# A minibinder against a Bartonella histidine phosphatase family protein

The target was a histidine phosphatase family protein from uncultured Bartonella sp.

Target sequence: MAELIIMSHALTKAQKQGIFPGNDELDSALIVPDHFKATACAITLSANFKPAILTAQKLGLEAKVDFNLPVFDYGSFRGRALKQLAKDEAENLQKWLNDPYSSPHGGTSFKDIYDKTALWLEDFSGFSQSTLVITDPNFLRMVMLVVLQAPISSFANLDIAPLSTLTLSRRHKNWIVCLGG

Starting binder: SEEHDELVEELAEAVAEAFGDDDEEYREYLKELIAGLSDDEIRRHIQAFRNVSDSIDSKAFLVVQLRSEAEER

Structure prediction before any mutation:
Amino acid sequence: MAELIIMSHALTKAQKQGIFPGNDELDSALIVPDHFKATACAITLSANFKPAILTAQKLGLEAKVDFNLPVFDYGSFRGRALKQLAKDEAENLQKWLNDPYSSPHGGTSFKDIYDKTALWLEDFSGFSQSTLVITDPNFLRMVMLVVLQAPISSFANLDIAPLSTLTLSRRHKNWIVCLGG
Amino acid sequence: SEEHDELVEELAEAVAEAFGDDDEEYREYLKELIAGLSDDEIRRHIQAFRNVSDSIDSKAFLVVQLRSEAEER
């Protein structure tokens, strides 16, 4: 049966320095773990987001951009250091993280990503071949919540490292999270 | 106490490591912020910042949590 493998993009220079991301370059010291070379999918998709596109290239994969994959827009936080925001805009930072419906940065709320993720998963059911998706870590968070029917507030319980993967299979109308590699 | 002061310093270091820089002004700000936390609270945060991924969202959650607990003091 076909599998859907969702990968968070590789580490960026901005992430390494605690800076809110935009269309950033990958970290120059990036080392790709050997186990990713054993992942074989007939189709590779990338979000329309530079770190995801560059990750596919770094892995030697020819990805097709899927413009329906949600991309997290950090709005006014983009390019700013987390340390400085925590001092200067603590209330906005706290609101963003404590209220998934809020957009104090003027960009994407966690609720926005949740809804777009649910829609993308519903529309994906037509693929017949195993597919790798390289995208933003918040997409992986919301896939977990949507598939498990967890409260959206649970997004804070998920720490998604660069190059993490989530494997799903589809049984009839249901997505199944597959652990164990 | 000496142990408390060492823990405060250690947490400030763990945060600096998580952000990939050693900003002395931010380090001093942070020490003042966390000085009122208990030793157990500080130890939990040290472990959290040393184990966090490089995801900015995950780091932001820890910073907000640290600030919230410090404000309760």

All structures and binding outcomes here were predicted computationally, and none was measured.

## Helices 1 and 4

Phe19Tyr with Ser68Ile probably left the binder holding the target about as tightly, by prediction. Tyr19 kept the phenylalanine's contacts with target Leu82 and Lys83 and formed a backbone hydrogen bond with Gly18, while Ile68 made fuller contact with target Gln94. Binder Asp57 lost its salt bridge to target Arg141. The starting design remained the running best.

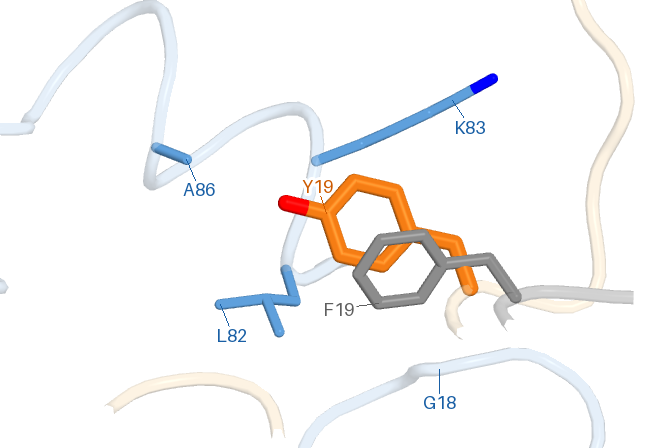
Phe19Tyr beside target Gly18, Leu82 and Lys83, with the old side chain gray, the new one orange and target residues blue. Only one of the repeated predictions is pictured each time, with dashes for its possible hydrogen bonds; the text follows the consensus of the predictions, so the two can differ.

Swapped into the running best, Lys59Ile and Phe61Trp severely impaired predicted binding. In helix 4, Lys59 had hydrogen-bonded to the backbone of target Gln15, and Phe61 had rested against target Ala156. The mutant could not be placed reliably. Isoleucine's side chain cannot hydrogen-bond and tryptophan may have been too bulky, but either could have been responsible.

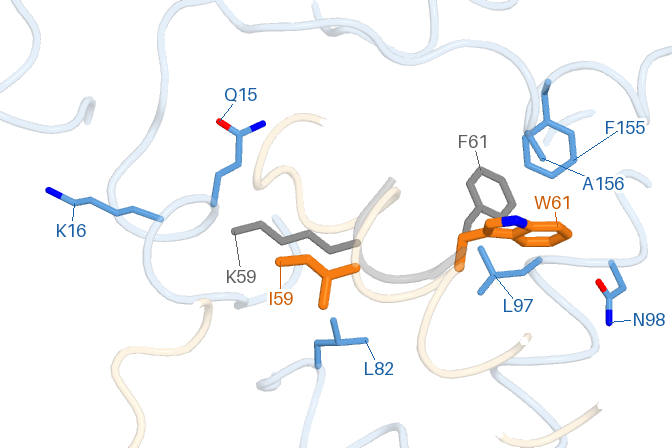
Lys59Ile and Phe61Trp near target Gln15, Leu97, Phe155 and Ala156.

Phe19Leu with Ile56Pro appeared to compromise computed binding. Leu19 lost target Gly18. Ile56 had nestled among target Gly18, Ile19, Phe20, Pro21, Tyr74 and Leu82, whereas proline reached only Gln15, Ile19 and Phe20. Binder Asp21 and Asp23 also switched their salt bridges from target Lys83 to Lys87. Poorer filling of the hydrophobic patch was a plausible cause.

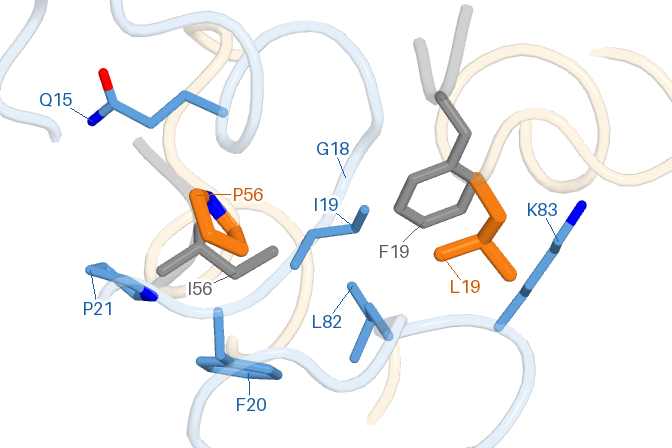
Phe19Leu and Ile56Pro with target Gly18, Ile19, Phe20, Leu82 and Lys83.

In the presence of Lys59Glu and Ala60Lys, modelled binding appeared greatly diminished, and no dependable complex emerged. Glutamate cannot donate the hydrogen bond that Lys59 made to the backbone of target Gln15. Lysine at 60 put a long, charged side chain where alanine had fitted against target Leu82. Either mismatch might have sufficed.

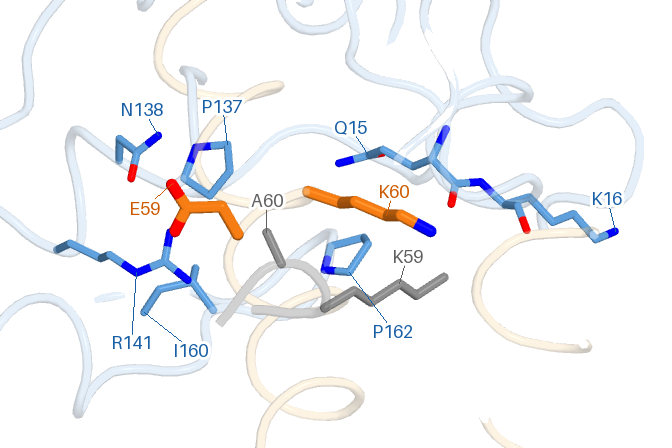
Lys59Glu and Ala60Lys laid onto the earlier design's pose, with target Gln15, Asn138 and Arg141.

## The loop before helix 4

Ser53Glu with Ser55Lys was predicted to leave the binder far more weakly attached. Ser53 had hydrogen-bonded to target Asp159, and Ser55 had grazed target Arg141. The mutant's position was too uncertain to read contacts from, but each replacement may have brought like charges together: glutamate near Asp159, lysine near Arg141.

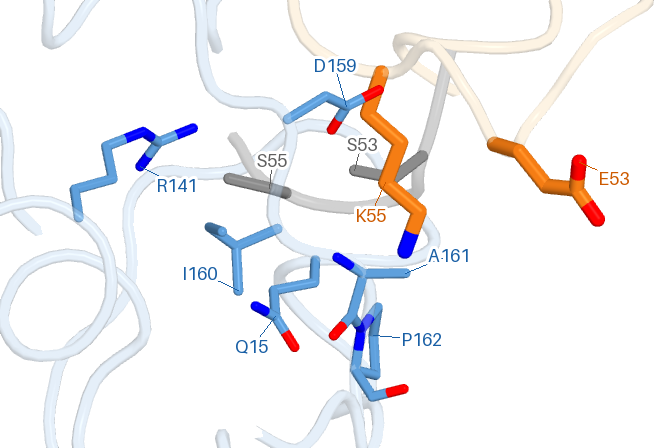
Ser53Glu and Ser55Lys laid onto the earlier design's pose, near target Arg141 and Asp159.

Introduced into the running best, Ser53Arg and Phe61Ile left predicted binding essentially unaltered. Arg53 gave up serine's side-chain hydrogen bond to target Asp159 but kept the backbone one, lying along Asp159, Ile160 and Ala161. Ile61 touched target Leu97 and Phe155 as well as Ala156. Neither original side chain seemed indispensable, and neither replacement was kept.

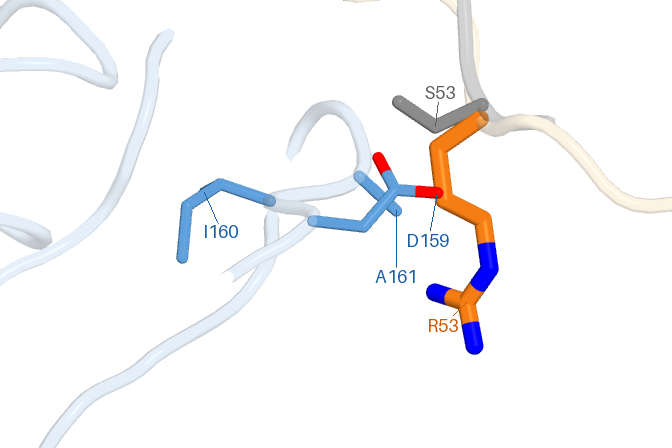
Ser53Arg beside target Asp159, Ile160 and Ala161.

## Helix 2 and its neighbor

Tyr26Phe with Tyr29Phe appeared to boost computed binding, and this mutant became the running best. Both helix 2 rings still leaned on the target, position 26 on Lys83 and position 29 on Lys87. Elsewhere, binder Ser53 gained a hydrogen bond to the backbone of target Ile160, and Asp57 lost its bridge to Arg141. Phenylalanine may suit the lysines' hydrocarbon stems, though the contacts did not clearly explain the gain.

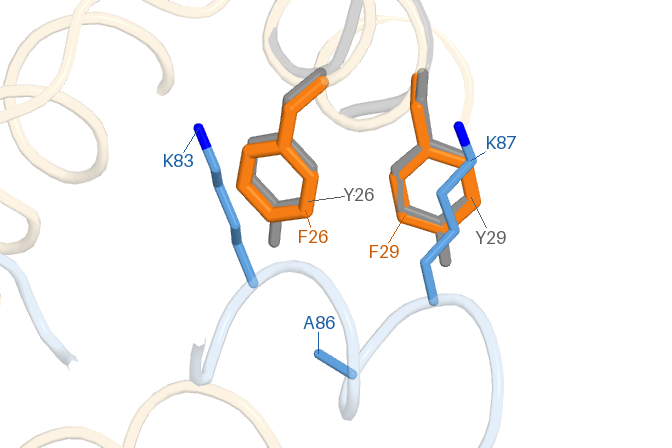
Tyr26Phe and Tyr29Phe with target Lys83, Ala86 and Lys87.

With Phe19Thr and Phe26Asn present, modelled binding appeared diminished. Both phenylalanines had covered target Lys83. Thr19 retained only target Leu82, Asn26 merely brushed Lys87, and binder Asp21 and Asp23 lost their salt bridges to Lys83. Small polar side chains probably could not hold that lysine as the rings had.

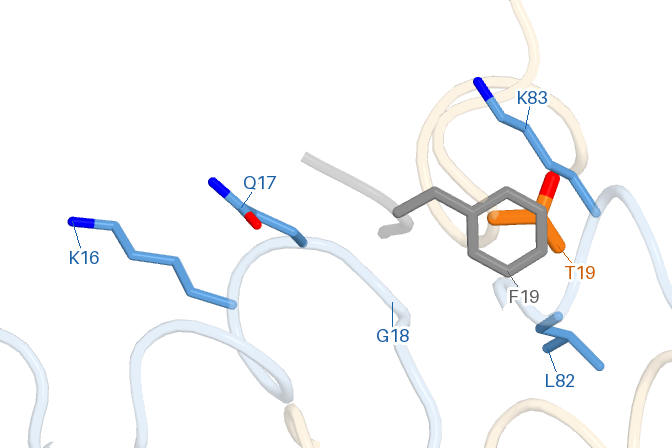
Phe19Thr near target Gly18, Leu82 and Lys83.

## The face of helix 4

Ile56Phe with Val64Leu probably left the binder gripping much less tightly, according to the prediction. Phe56 covered most of isoleucine's patch, trading target Tyr74 for Gln15. Leu64 kept target Leu93 and Leu97, added Trp96 and made a backbone hydrogen bond to Gln94. Binder Ser55 lost its hydrogen bond to target Arg141. These shifts hardly explained so large a drop, though the bigger side chains may have crowded the interface.

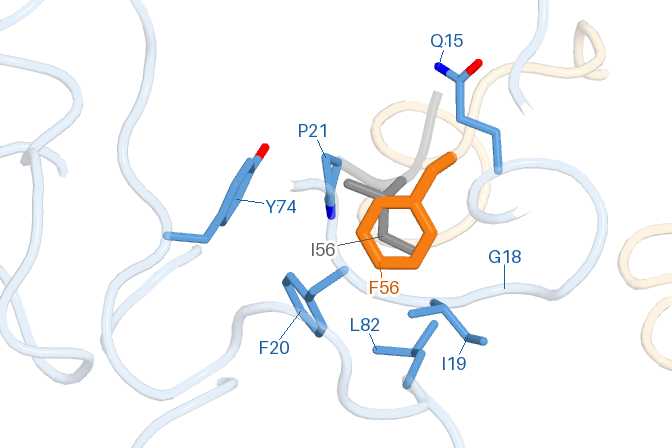
Ile56Phe among target Gln15, Ile19, Phe20, Tyr74 and Leu82.

Placed in the running best, Asp23Glu and Ala60Ile sharply impaired predicted binding. Glu23 preserved the salt bridge to target Lys83. Ile60 reached beyond target Leu82 to Phe20, Trp96 and Leu97, while binder Asp57 lost contact with target Tyr74 and Trp96. Together with the earlier lysine mutant, this suggested little spare room at position 60, although neither replacement there was tested alone.

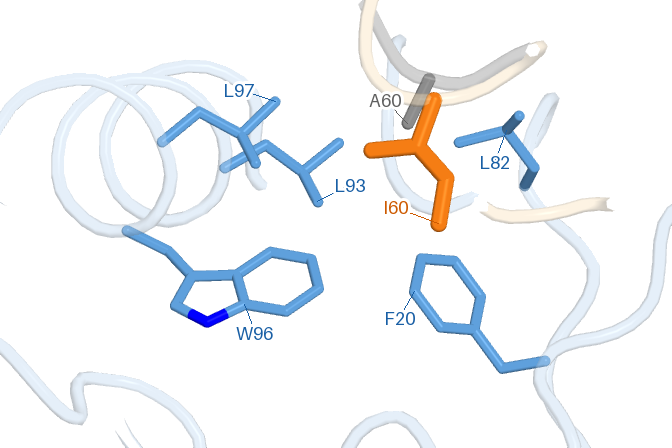
Ala60Ile with target Phe20, Leu82, Trp96 and Leu97.

## Around the target's Lys83

Phe26Trp with Asn51Val appeared neutral for computed binding and was not carried forward. Trp26 stayed against target Lys83 and extended to Ala86, so a larger ring seemed tolerable. Position 51, in helix 3, only skimmed target Asp159 with either side chain.

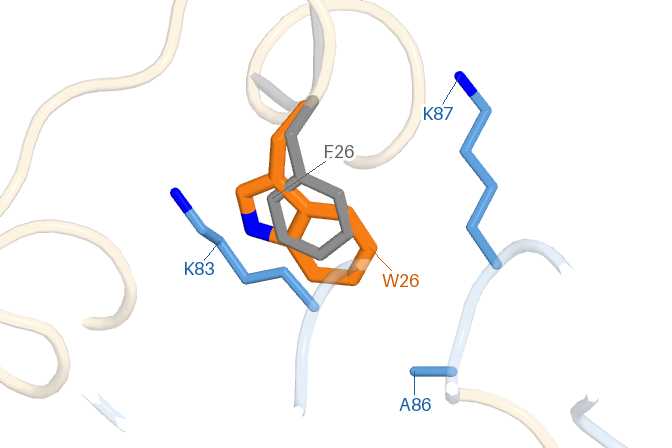
Phe26Trp beside target Lys83, Ala86 and Lys87.

In the presence of Asp21Tyr and Phe26Asp, modelled binding appeared reduced. Tyr21 exchanged a salt bridge to target Lys83 for nonpolar contact. Asp26 formed bridges to target Lys83 and Lys87, but binder Glu25 lost its own to Lys87. Exposed charge pairs may have been a poor substitute for a ring at 26, consistent with the asparagine mutant.

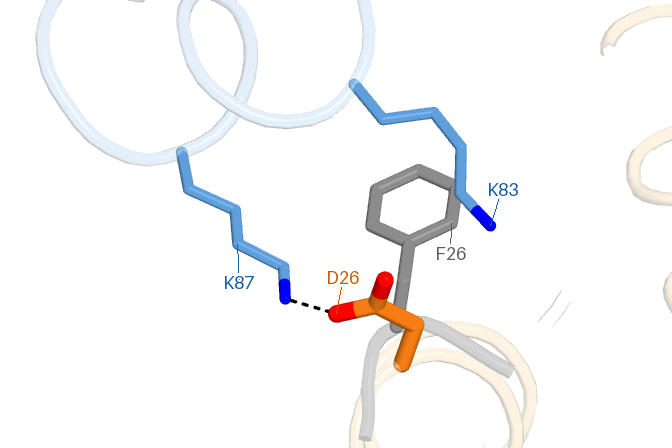
Phe26Asp with target Lys83 and Lys87.

## The loop and the start of helix 4

Asp21Thr with Ser55Asp was predicted to leave the binder attached more tightly, and both entered the running best. Thr21 touched and hydrogen-bonded to target Lys83 in place of the salt bridge. Asp55 turned serine's hydrogen bond with target Arg141 into a salt bridge and contacted Pro137. That charge pairing plausibly outweighed the nearness of the target's negative Asp159, although Thr21 may also have contributed.

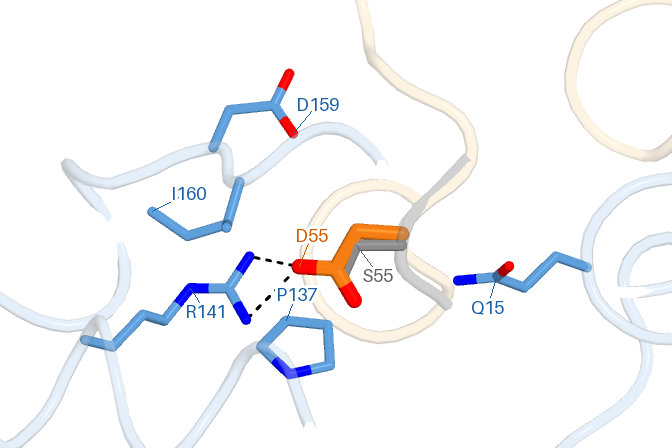
Ser55Asp near target Pro137, Arg141 and Asp159.

Swapped into the running best, Asp54Pro and Asp57Leu boosted predicted binding, and both were kept. Pro54 retained target Leu11 and Pro162, added Gln15 and may have stiffened the loop. Asp57 had hydrogen-bonded to target Tyr74 and Asn138, whereas leucine settled among Phe20, Phe72, Trp96, Phe110 and Phe155. This aromatic pocket probably preferred a hydrophobic occupant to a buried charge. Binder Asp55 also no longer sat close to target Asp159.

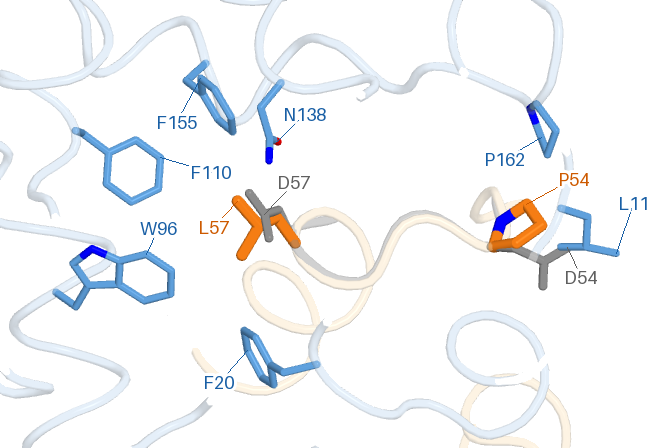
Asp54Pro and Asp57Leu with target Leu11, Phe20, Trp96, Phe110, Phe155 and Pro162.

Ile56Ala with Ser58Trp appeared to compromise computed binding badly. Of isoleucine's patch, Ala56 kept only target Phe20. Trp58 lay against target Ala156 and Asp159 but lacked serine's hydrogen bonds to Arg141 and Asp159, and binder Leu57 lost contact with target Phe72. Both an underfilled patch and the missing polar links probably mattered.

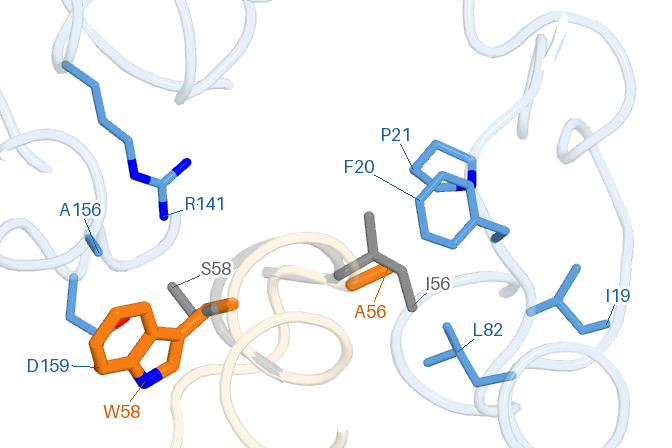
Ile56Ala and Ser58Trp with target Phe20, Leu82, Arg141 and Asp159.

With Pro54Ala and Lys59Phe, modelled binding appeared much diminished. Ala54 scarcely reached target Leu11 and Gln15 and lost Pro162. Phe59 met target Gly18 and Leu82 but could not hydrogen-bond to the Gln15 backbone. Binder Ser58 also lost its hydrogen bond to target Asp159, and Thr21 let go of Lys83. Every mutant lacking Lys59 fared poorly, though each carried another replacement.

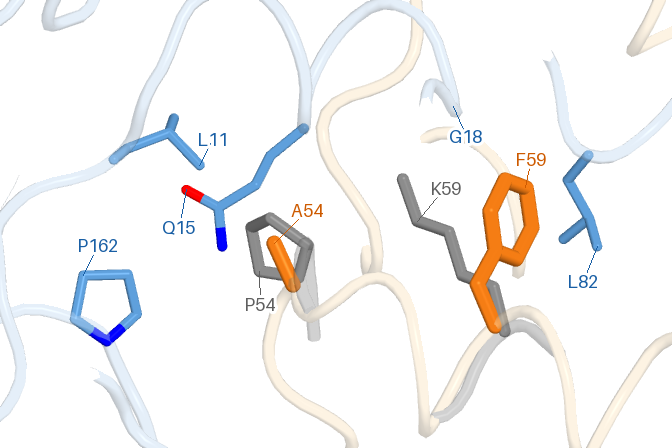
Pro54Ala and Lys59Phe near target Leu11, Gln15, Leu82 and Pro162.

## What the target wants

The best design carried Asp21Thr, Tyr26Phe, Tyr29Phe, Asp54Pro, Ser55Asp and Asp57Leu. It was predicted to bind far better than the start, with a confidently modelled interface.

Final binder: SEEHDELVEELAEAVAEAFGTDDEEFREFLKELIAGLSDDEIRRHIQAFRNVSPDILSKAFLVVQLRSEAEER

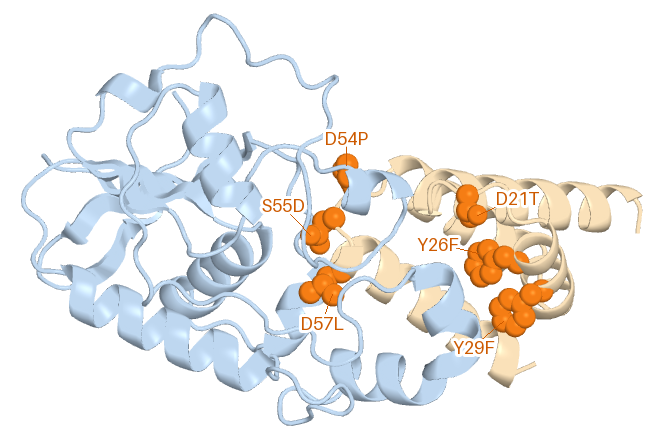
The final complex, with the target pale blue, the binder pale orange and side chains that differ from the start as orange spheres.

The predictions favored a closely fitted hydrophobic face on binder helix 4: Ile56 over target Ile19, Phe20 and Pro21, Leu57 in the aromatic pocket around Trp96, a small Ala60 against Leu82, and Val64 against Leu93 and Leu97. Position 61 accepted phenylalanine or isoleucine.

Around that face, they favored Pro54 by target Leu11 and Pro162, an acidic residue at 55 facing Arg141, Ser58 bonding to Arg141 and Asp159, and Lys59 reaching the Gln15 backbone. Target Lys83 and Lys87 were best served by aromatic rings at binder positions 19, 26 and 29, with Thr21 and Asp23 as polar partners for Lys83.

The predictions argued against resizing Ile56, enlarging positions 58, 60 or 64, removing Lys59, trading the rings at 19 and 26 for small polar residues, and putting glutamate at 53 with lysine at 55. Because replacements came in pairs, each of these preferences remained an inference.